# Editing a nanobody against a fatty acid dehydratase

The target is 3-hydroxyacyl-[acyl-carrier-protein] dehydratase from Eubacteriales, an enzyme of fatty acid synthesis. The site is a face of β-strands and neighboring loops, with both charged and uncharged side chains.

Target sequence, possibly a single domain: MVPAEDVLTLLPHRAPMLMVDRVLELREDGCTALKNISHSEPCFQGHFPGNPIFPGVLIIEALAQTCALWLNRDGSGMLPIFAGIASASFRRKVQPGDRLTLSARFVSERKGFYTFRTEAAVEGQCACQAELVVCYKDA

Starting nanobody: QVQLVESGGGLVQVGGSLRLSCVVSGSVSDFVSNGWYRQAPGKRREMVADIDSWGTTYYAGSVKGRFTISRDNAKKTSYLQMNNVKPEDTGVYYCRLLGSGPYWGQGTQVTVSS

Backbone model:
């Protein structure tokens, strides 16, 4: 899978909720993706005035969307629904100008609930590490 | 700044073994996910092996059972053990940390000969 692939084909999310800018790699066991963090992100108006720090919960949303890229890799069209956060830790602040690299690795599936180990990094240093659960099944 | 130096490449006979090393330097407090990639002449770079911050490994199908990725966190070093090498393993091997940027270094050349 090539980075030039259109994210809008693989994800149902649209602006302003779409967090993934580009798919970097798609593998049998997971994928990597990219989000550029711009000064123009709406969250910086309030988080925090004069001290822009990308909210940890939005890093988690970006990681969940990265899980969804992998789940929808075959074009099945089912909606990936965020089902749980088993663990999350934030190691470094993320700020305007950062290139956030997102990684999701599939761990296990049970009854349509998929567990992923995820990691977000900036310039080779961990910003966030989380174990996420996404529901991905026919309604 | 994080810097990566690959080494250990060289000439190896078909069926032989070779161990590649990737030393990570700079202000790194934790060892993030890292991967080994290779590029043969005229081909796209491909991921060969990866190890995440939990220690979980991934291998491309073409190398599964023959290559082993490992790391020594105290030495800030990633290793790729290449066993039972084949001619198609020939190429330049690169080590990358997750999010280390778009710049690919020089890598280390592996040449498999009969």
């Amino acid at each position: 899978m090539v980075p030039a692939e259109d994210v809008l084909t693989l994800l149902p999310h649209r602006a302003p909720m779409l967090m993934v800018d580009r798919v970097l790699e798609l593998r049998e066991d997971g994928c990597t993706a990219l989000k550029n963090i711009s000064h123009s992100e709406p969250c910086f108006q309030g988080h925090f005035p004069g001290n822009p720090i990308f909210p940890g919960v939005l890093i988690i949303e970006a990681l969940a969307q990265t899980c969804a890229l992998w789940l929808n890799r075959d074009g099945s069209g089912m909606l990936p629904i965020f089902a749980g956060i088993a663990s999350a830790s934030f190691r470094r602040k993320v700020q305007p100008g950062d290139r956030l690299t997102l990684s999701a690795r599939f761990v296990s599936e049970r009854k349509g609930f998929y567990t992923f180990r995820t990691e977000a990094a900036v310039e080779g240093q961990c910003a966030c590490q989380a174990e996420l659960v996404v529901c991905y099944k026919d309604a | 700044q994080v810097q990566l130096v690959e080494s250990g490449g060289g000439l190896v006979q078909v069926g032989g073994s070779l161990r590649l090393s990737c030393v990570v330097s700079g202000s790194v407090s934790d060892f993030v996910s890292n991967g080994w990639y290779r590029q043969a002449p005229g081909k796209r770079r491909e991921m060969v092996a990866d190890i995440d911050s939990w220690g979980t490994t991934y291998y491309a199908g073409s190398v599964k059972g023959r290559f082993t990725i490992s790391r020594d966190n105290a030495k800030k070093t990633s290793y790729l053990q290449m066993n039972n090498v084949k001619p198609e393993d020939t190429g330049v091997y690169y080590c990358r940390l997750l999010g280390s940027g778009p710049y690919w270094g020089q890598g280390t050349q592996v040449t498999v000969s009969s």

Every structure here is modelled, and every verdict on binding is a prediction rather than a measurement. Numbering runs sequentially along each chain, without an antibody scheme. Each design edits the parent, the best design so far, and is compared with it.

## L98F and S100A

What do L98F and S100A do in CDR3? The design ranks lower, with no reliable pose. In the parent, Leu98 rests on target Thr101, Ser103, Glu119 and Ala121, while Ser100 only grazes the target. Phenylalanine may be too bulky for that patch, though the edits cannot be separated.

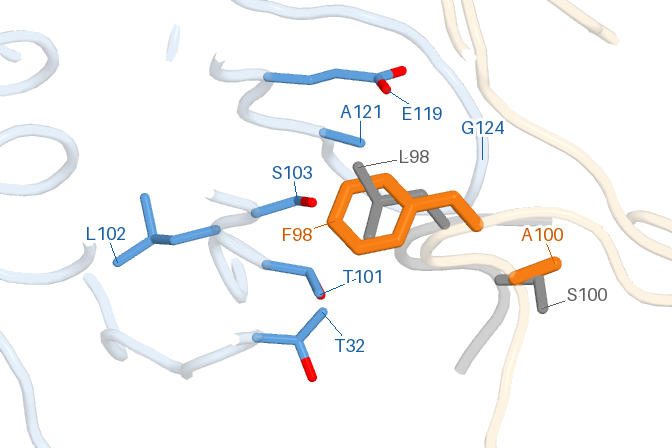
L98F and S100A near target Thr101, Glu119 and Ala121, with old side chains gray, new ones orange and target residues blue. The close-ups each come from a single predicted structure, whose polar contacts are dashed; the description keeps to bonds found in a majority of the models.

## L97I and L98I

How do L97I and L98I fare in CDR3? They bring a large predicted loss, and the binder cannot be placed confidently. Binder Leu97 brushes target Gly124, and Leu98 packs against the strands. Isoleucine is just as hydrophobic but branches nearer the backbone, so shape may be the problem.

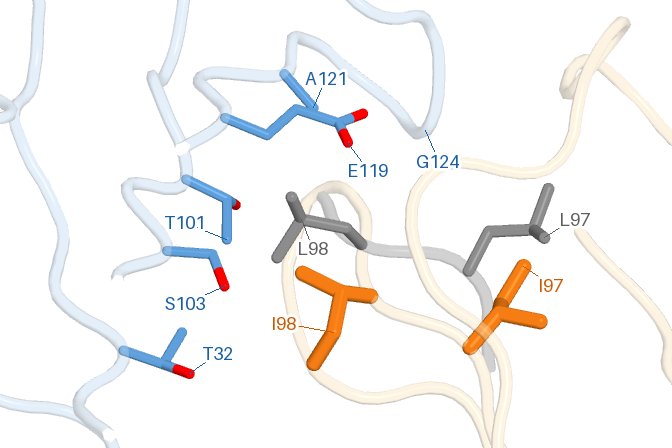
L97I and L98I near target Thr101, Ala121 and Gly124.

## P102D

What follows from P102D in CDR3? The design ranks far lower and has no dependable pose. Binder Pro102 has no lasting target contact, so lost contacts cannot explain this. Its ring may help shape the loop.

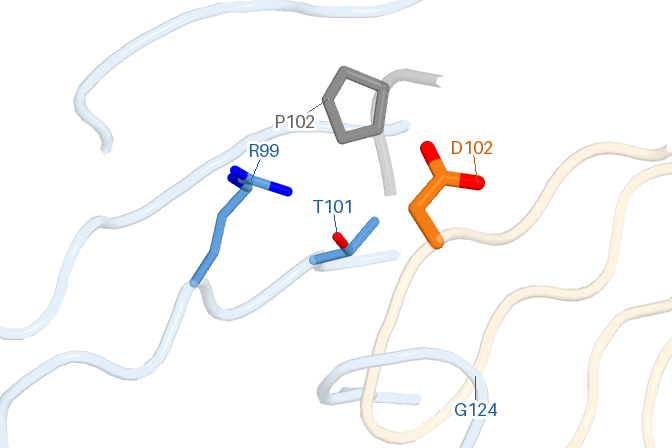
P102D laid onto the parent's pose, near target Arg99 and Thr101.

## S53Y and L98E

What happens with S53Y in CDR2 and L98E in CDR3? The predicted loss is large, and the pose becomes uncertain. Binder Ser53 hydrogen-bonds to target Gln129, where tyrosine may not fit. Glutamate would replace Leu98's hydrophobic packing with a negative charge beside target Glu119. Either could be responsible.

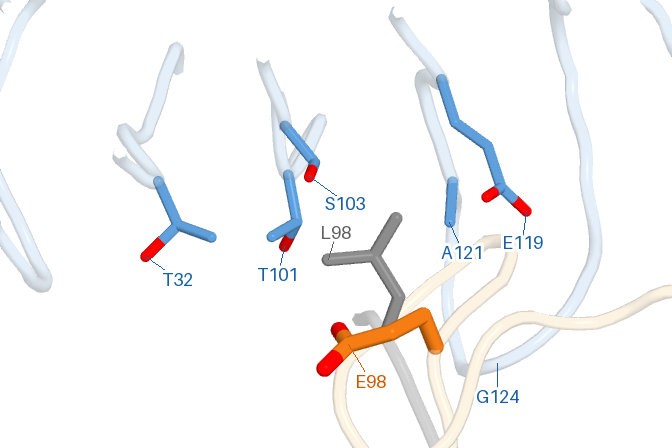
L98E laid onto the parent's pose, near target Thr101, Glu119 and Ala121.

## P102S

How does P102S compare with the parent? It ranks far lower, without a trustworthy pose. Both a charged and a small neutral replacement now lose, suggesting that the binder relies on proline's restraint of the backbone.

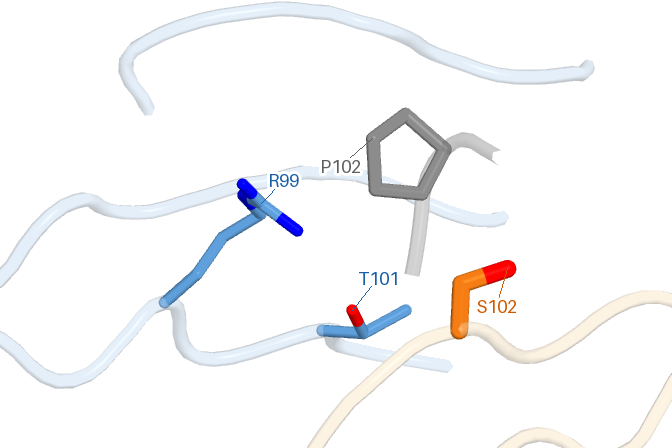
P102S laid onto the parent's pose, near target Arg99 and Thr101.

## S33R and D50E

What comes of S33R in CDR1 with D50E in CDR2? The result is a large predicted loss, with no clear placement. Binder Ser33 hydrogen-bonds to target Glu119, and Asp50 forms a salt bridge with target Arg105. Both edits lengthen a contacting side chain, and the pair does not reveal which matters.

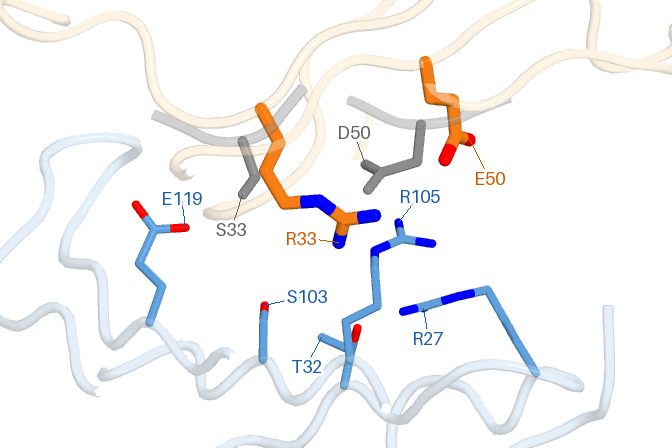
S33R and D50E near target Arg27, Arg105 and Glu119.

## S27P and T56D

Where do S27P in CDR1 and T56D in CDR2 leave the design? It ranks higher and becomes the parent. Binder Pro27 gives up serine's backbone hydrogen bond to target Gln125. Asp56 turns threonine's hydrogen bond to target Arg117 into a salt bridge, and binder Asp52 also pairs with that arginine, while Tyr58 leaves target Asp29. Charge pairing plausibly helps, though neither edit is tested alone.

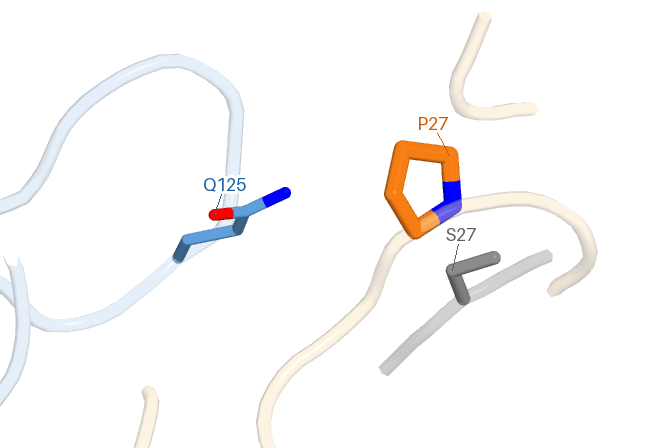
S27P beside target Gln125.

## D52S and G99Y

What is the effect of D52S in CDR2 and G99Y in CDR3? The design ranks far lower, and no convincing pose emerges. Serine cannot keep Asp52's salt bridge to target Arg117. Binder Gly99 makes backbone hydrogen bonds with target Glu123 and Gly124, a close approach that tyrosine might obstruct.

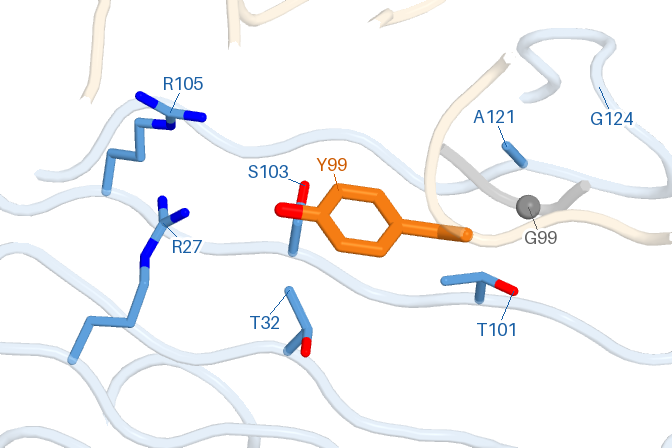
G99Y near target Thr101, Ala121 and Gly124.

## S53Q and Y58D

How does CDR2 respond to S53Q and Y58D? A large predicted loss follows, with the pose unresolved. Binder Ser53 hydrogen-bonds to target Glu119 and Gln129, and glutamine may be too long to do so. Aspartate also removes the Tyr58 ring that lies against target Arg105.

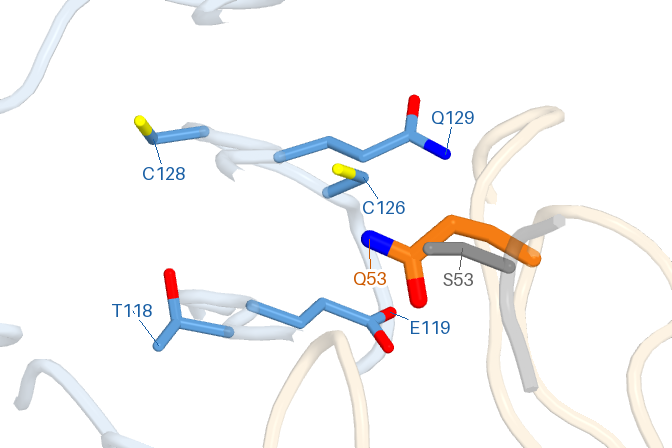
S53Q laid onto the parent's pose, near target Glu119 and Gln129.

## D52N

What does D52N do in CDR2? It gives a predicted gain and is carried forward. Binder Asn52 loses the salt bridge to target Arg117 and touches the target only lightly. Elsewhere, binder Asp50 gains a salt bridge to target Arg27, and Ser53 and Asp56 gain backbone hydrogen bonds to target Glu119 and Arg105 respectively. Binder Val32 and Tyr58 lose some packing. Removing a charge near target Glu119 while keeping the side chain's shape may let the loop settle better.

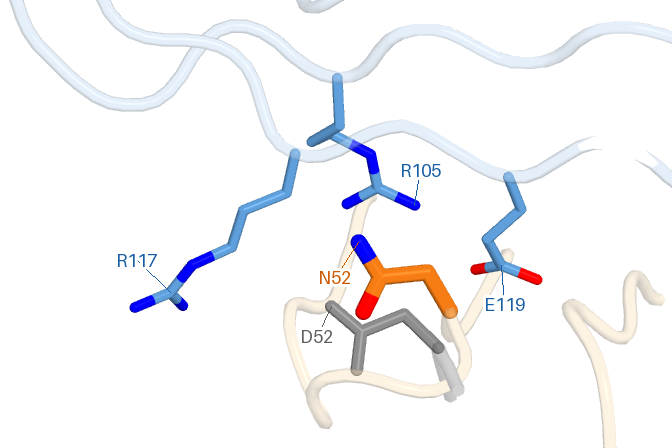
D52N near target Arg105, Arg117 and Glu119.

## S53V and L98T

How do S53V in CDR2 and L98T in CDR3 turn out? The design ranks far lower and lacks a credible pose. Valine has no hydroxyl for Ser53's bonds to target Glu119 and Gln129. Threonine is shorter and more polar than Leu98, so probably covers its patch less well.

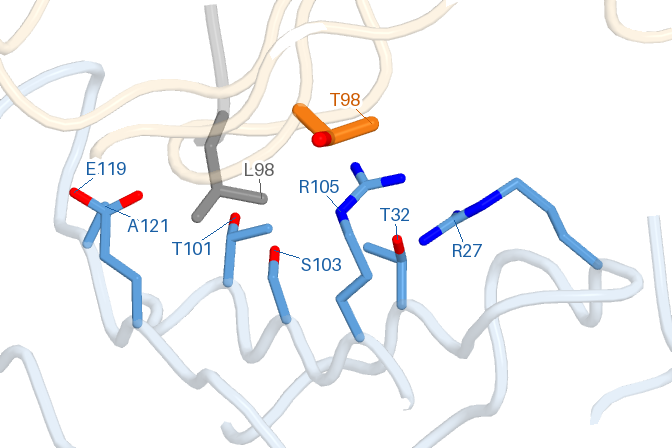
L98T near target Thr101, Ser103, Glu119 and Ala121.

## N34V and G101E

What do N34V in CDR1 and G101E in CDR3 bring? The design ranks higher, and both edits stay. Binder position 34 makes no steady contact before or after. Glu101 forms a salt bridge with target Arg99, where glycine made no lasting contact. That bridge is a plausible cause, but Val34 could contribute within the binder.

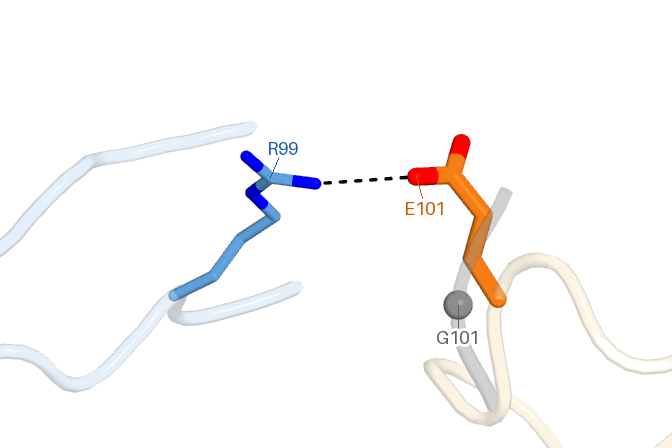
G101E beside target Arg99.

## D50N and S53G

What results from D50N and S53G in CDR2? The pair gives a predicted loss. Binder Asn50 drops the salt bridges to target Arg27 and Arg105, and Gly53 loses the hydrogen bonds to target Glu119 and Gln129. Binder Val2, Tyr58 and Leu97 lose packing too. New framework contacts, Tyr37 with target Glu25 and Met47 with target Arg27, apparently do not compensate.

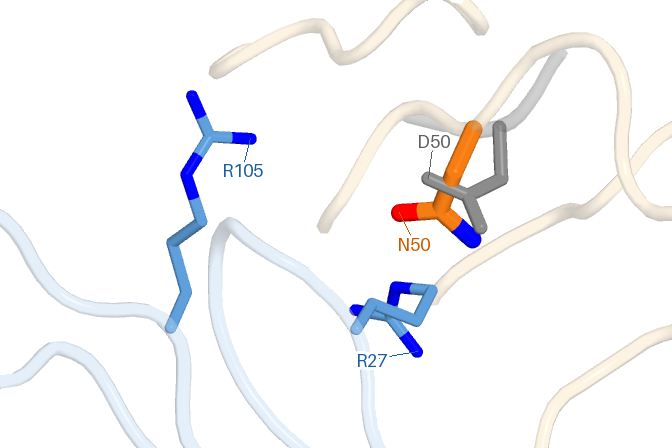
D50N near target Arg27 and Arg105.

## W54L and E101W

Where do W54L in CDR2 and E101W in CDR3 place the design? It ranks far lower, with no secure pose. Binder Trp54 spreads over target Arg117, Gln129 and Ala130, a surface leucine is probably too small to cover. Replacing Glu101 also removes the charge that pairs with target Arg99.

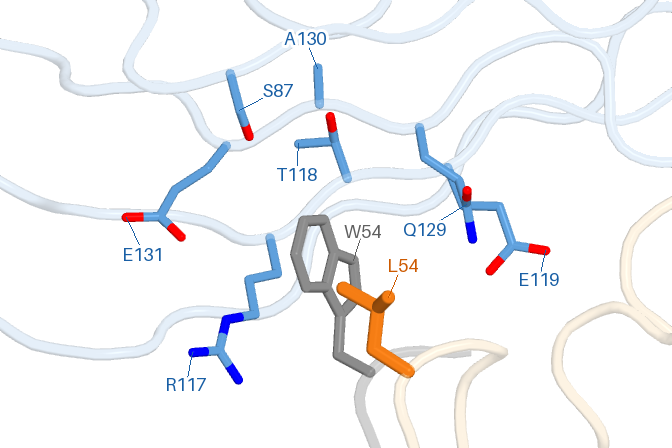
W54L near target Arg117, Gln129 and Ala130.

## S33R

What does S33R do alone in CDR1? It yields a predicted gain and joins the parent. Binder Arg33 keeps the backbone hydrogen bond to target Glu119 and trades serine's side-chain bond for one to target Thr32. It also sits near the like charge of target Arg27, and binder Asp50 loses its bridge to target Arg105, so the contacts explain the gain only partly. The earlier loss with S33R may reflect D50E or the different parent.

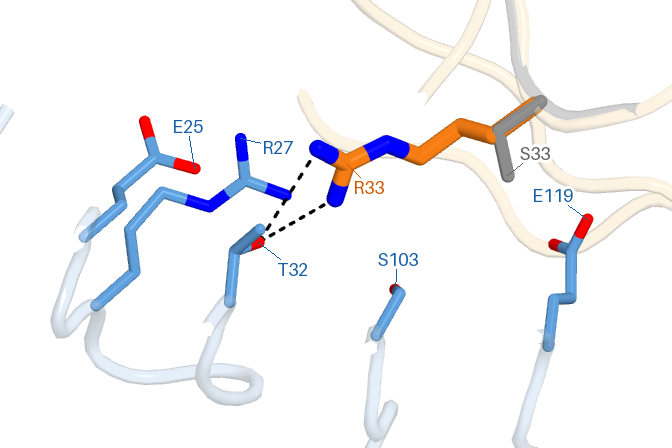
S33R near target Arg27, Thr32 and Glu119.

## D30W and D56E

How do D30W in CDR1 and D56E in CDR2 compare with the parent? The design ranks lower. Binder Asp30 packs and forms a salt bridge with target Arg91, whereas tryptophan makes no steady contact. Glu56 retains aspartate's contacts with target Arg105 and Arg117, though binder Ser53 loses a hydrogen bond to target Glu119. The contacts point more toward D30W, without isolating it.

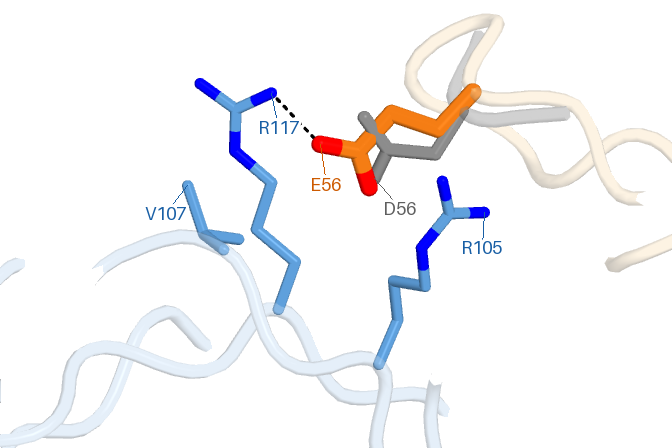
D56E near target Arg105 and Arg117.

## What the target wants

The best design carries S27P, S33R, N34V, D52N, T56D and G101E. It ranks far higher than the start, with a confidently predicted interface.

Final nanobody: QVQLVESGGGLVQVGGSLRLSCVVSGPVSDFVRVGWYRQAPGKRREMVADINSWGDTYYAGSVKGRFTISRDNAKKTSYLQMNNVKPEDTGVYYCRLLGSEPYWGQGTQVTVSS

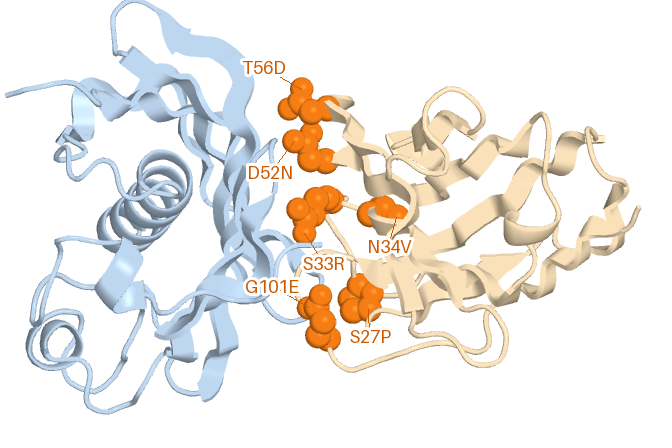
The final complex, with the target pale blue, the binder pale orange and side chains that differ from the start as orange spheres.

The predictions favor acidic binder residues facing the target's arginines: Asp30 at Arg91, Asp50 at Arg27 and Asp56 at Arg117. Binder Glu101 may help, although its bridge to target Arg99 is not among the final contacts. More negative charge is not always preferred, since neutral asparagine outranks aspartate at binder position 52. Position 33 favors arginine, which reaches target Thr32.

The modelled interface also rests on shape. In the binder, it favors small, polar Ser53 at target Glu119 and Gln129, broad Trp54 across target Arg117 and Ala130, and aromatic Tyr58 against target residues 27 to 29. In CDR3, it favors Leu98 on the patch around target Ala121 and compact Gly99 against the backbone of target Glu123 and Gly124.

The predictions argue against replacing binder Ser53 or Leu98, though that evidence comes entirely from paired edits. They argue most directly against replacing binder Pro102, which appears to matter without any steady target contact.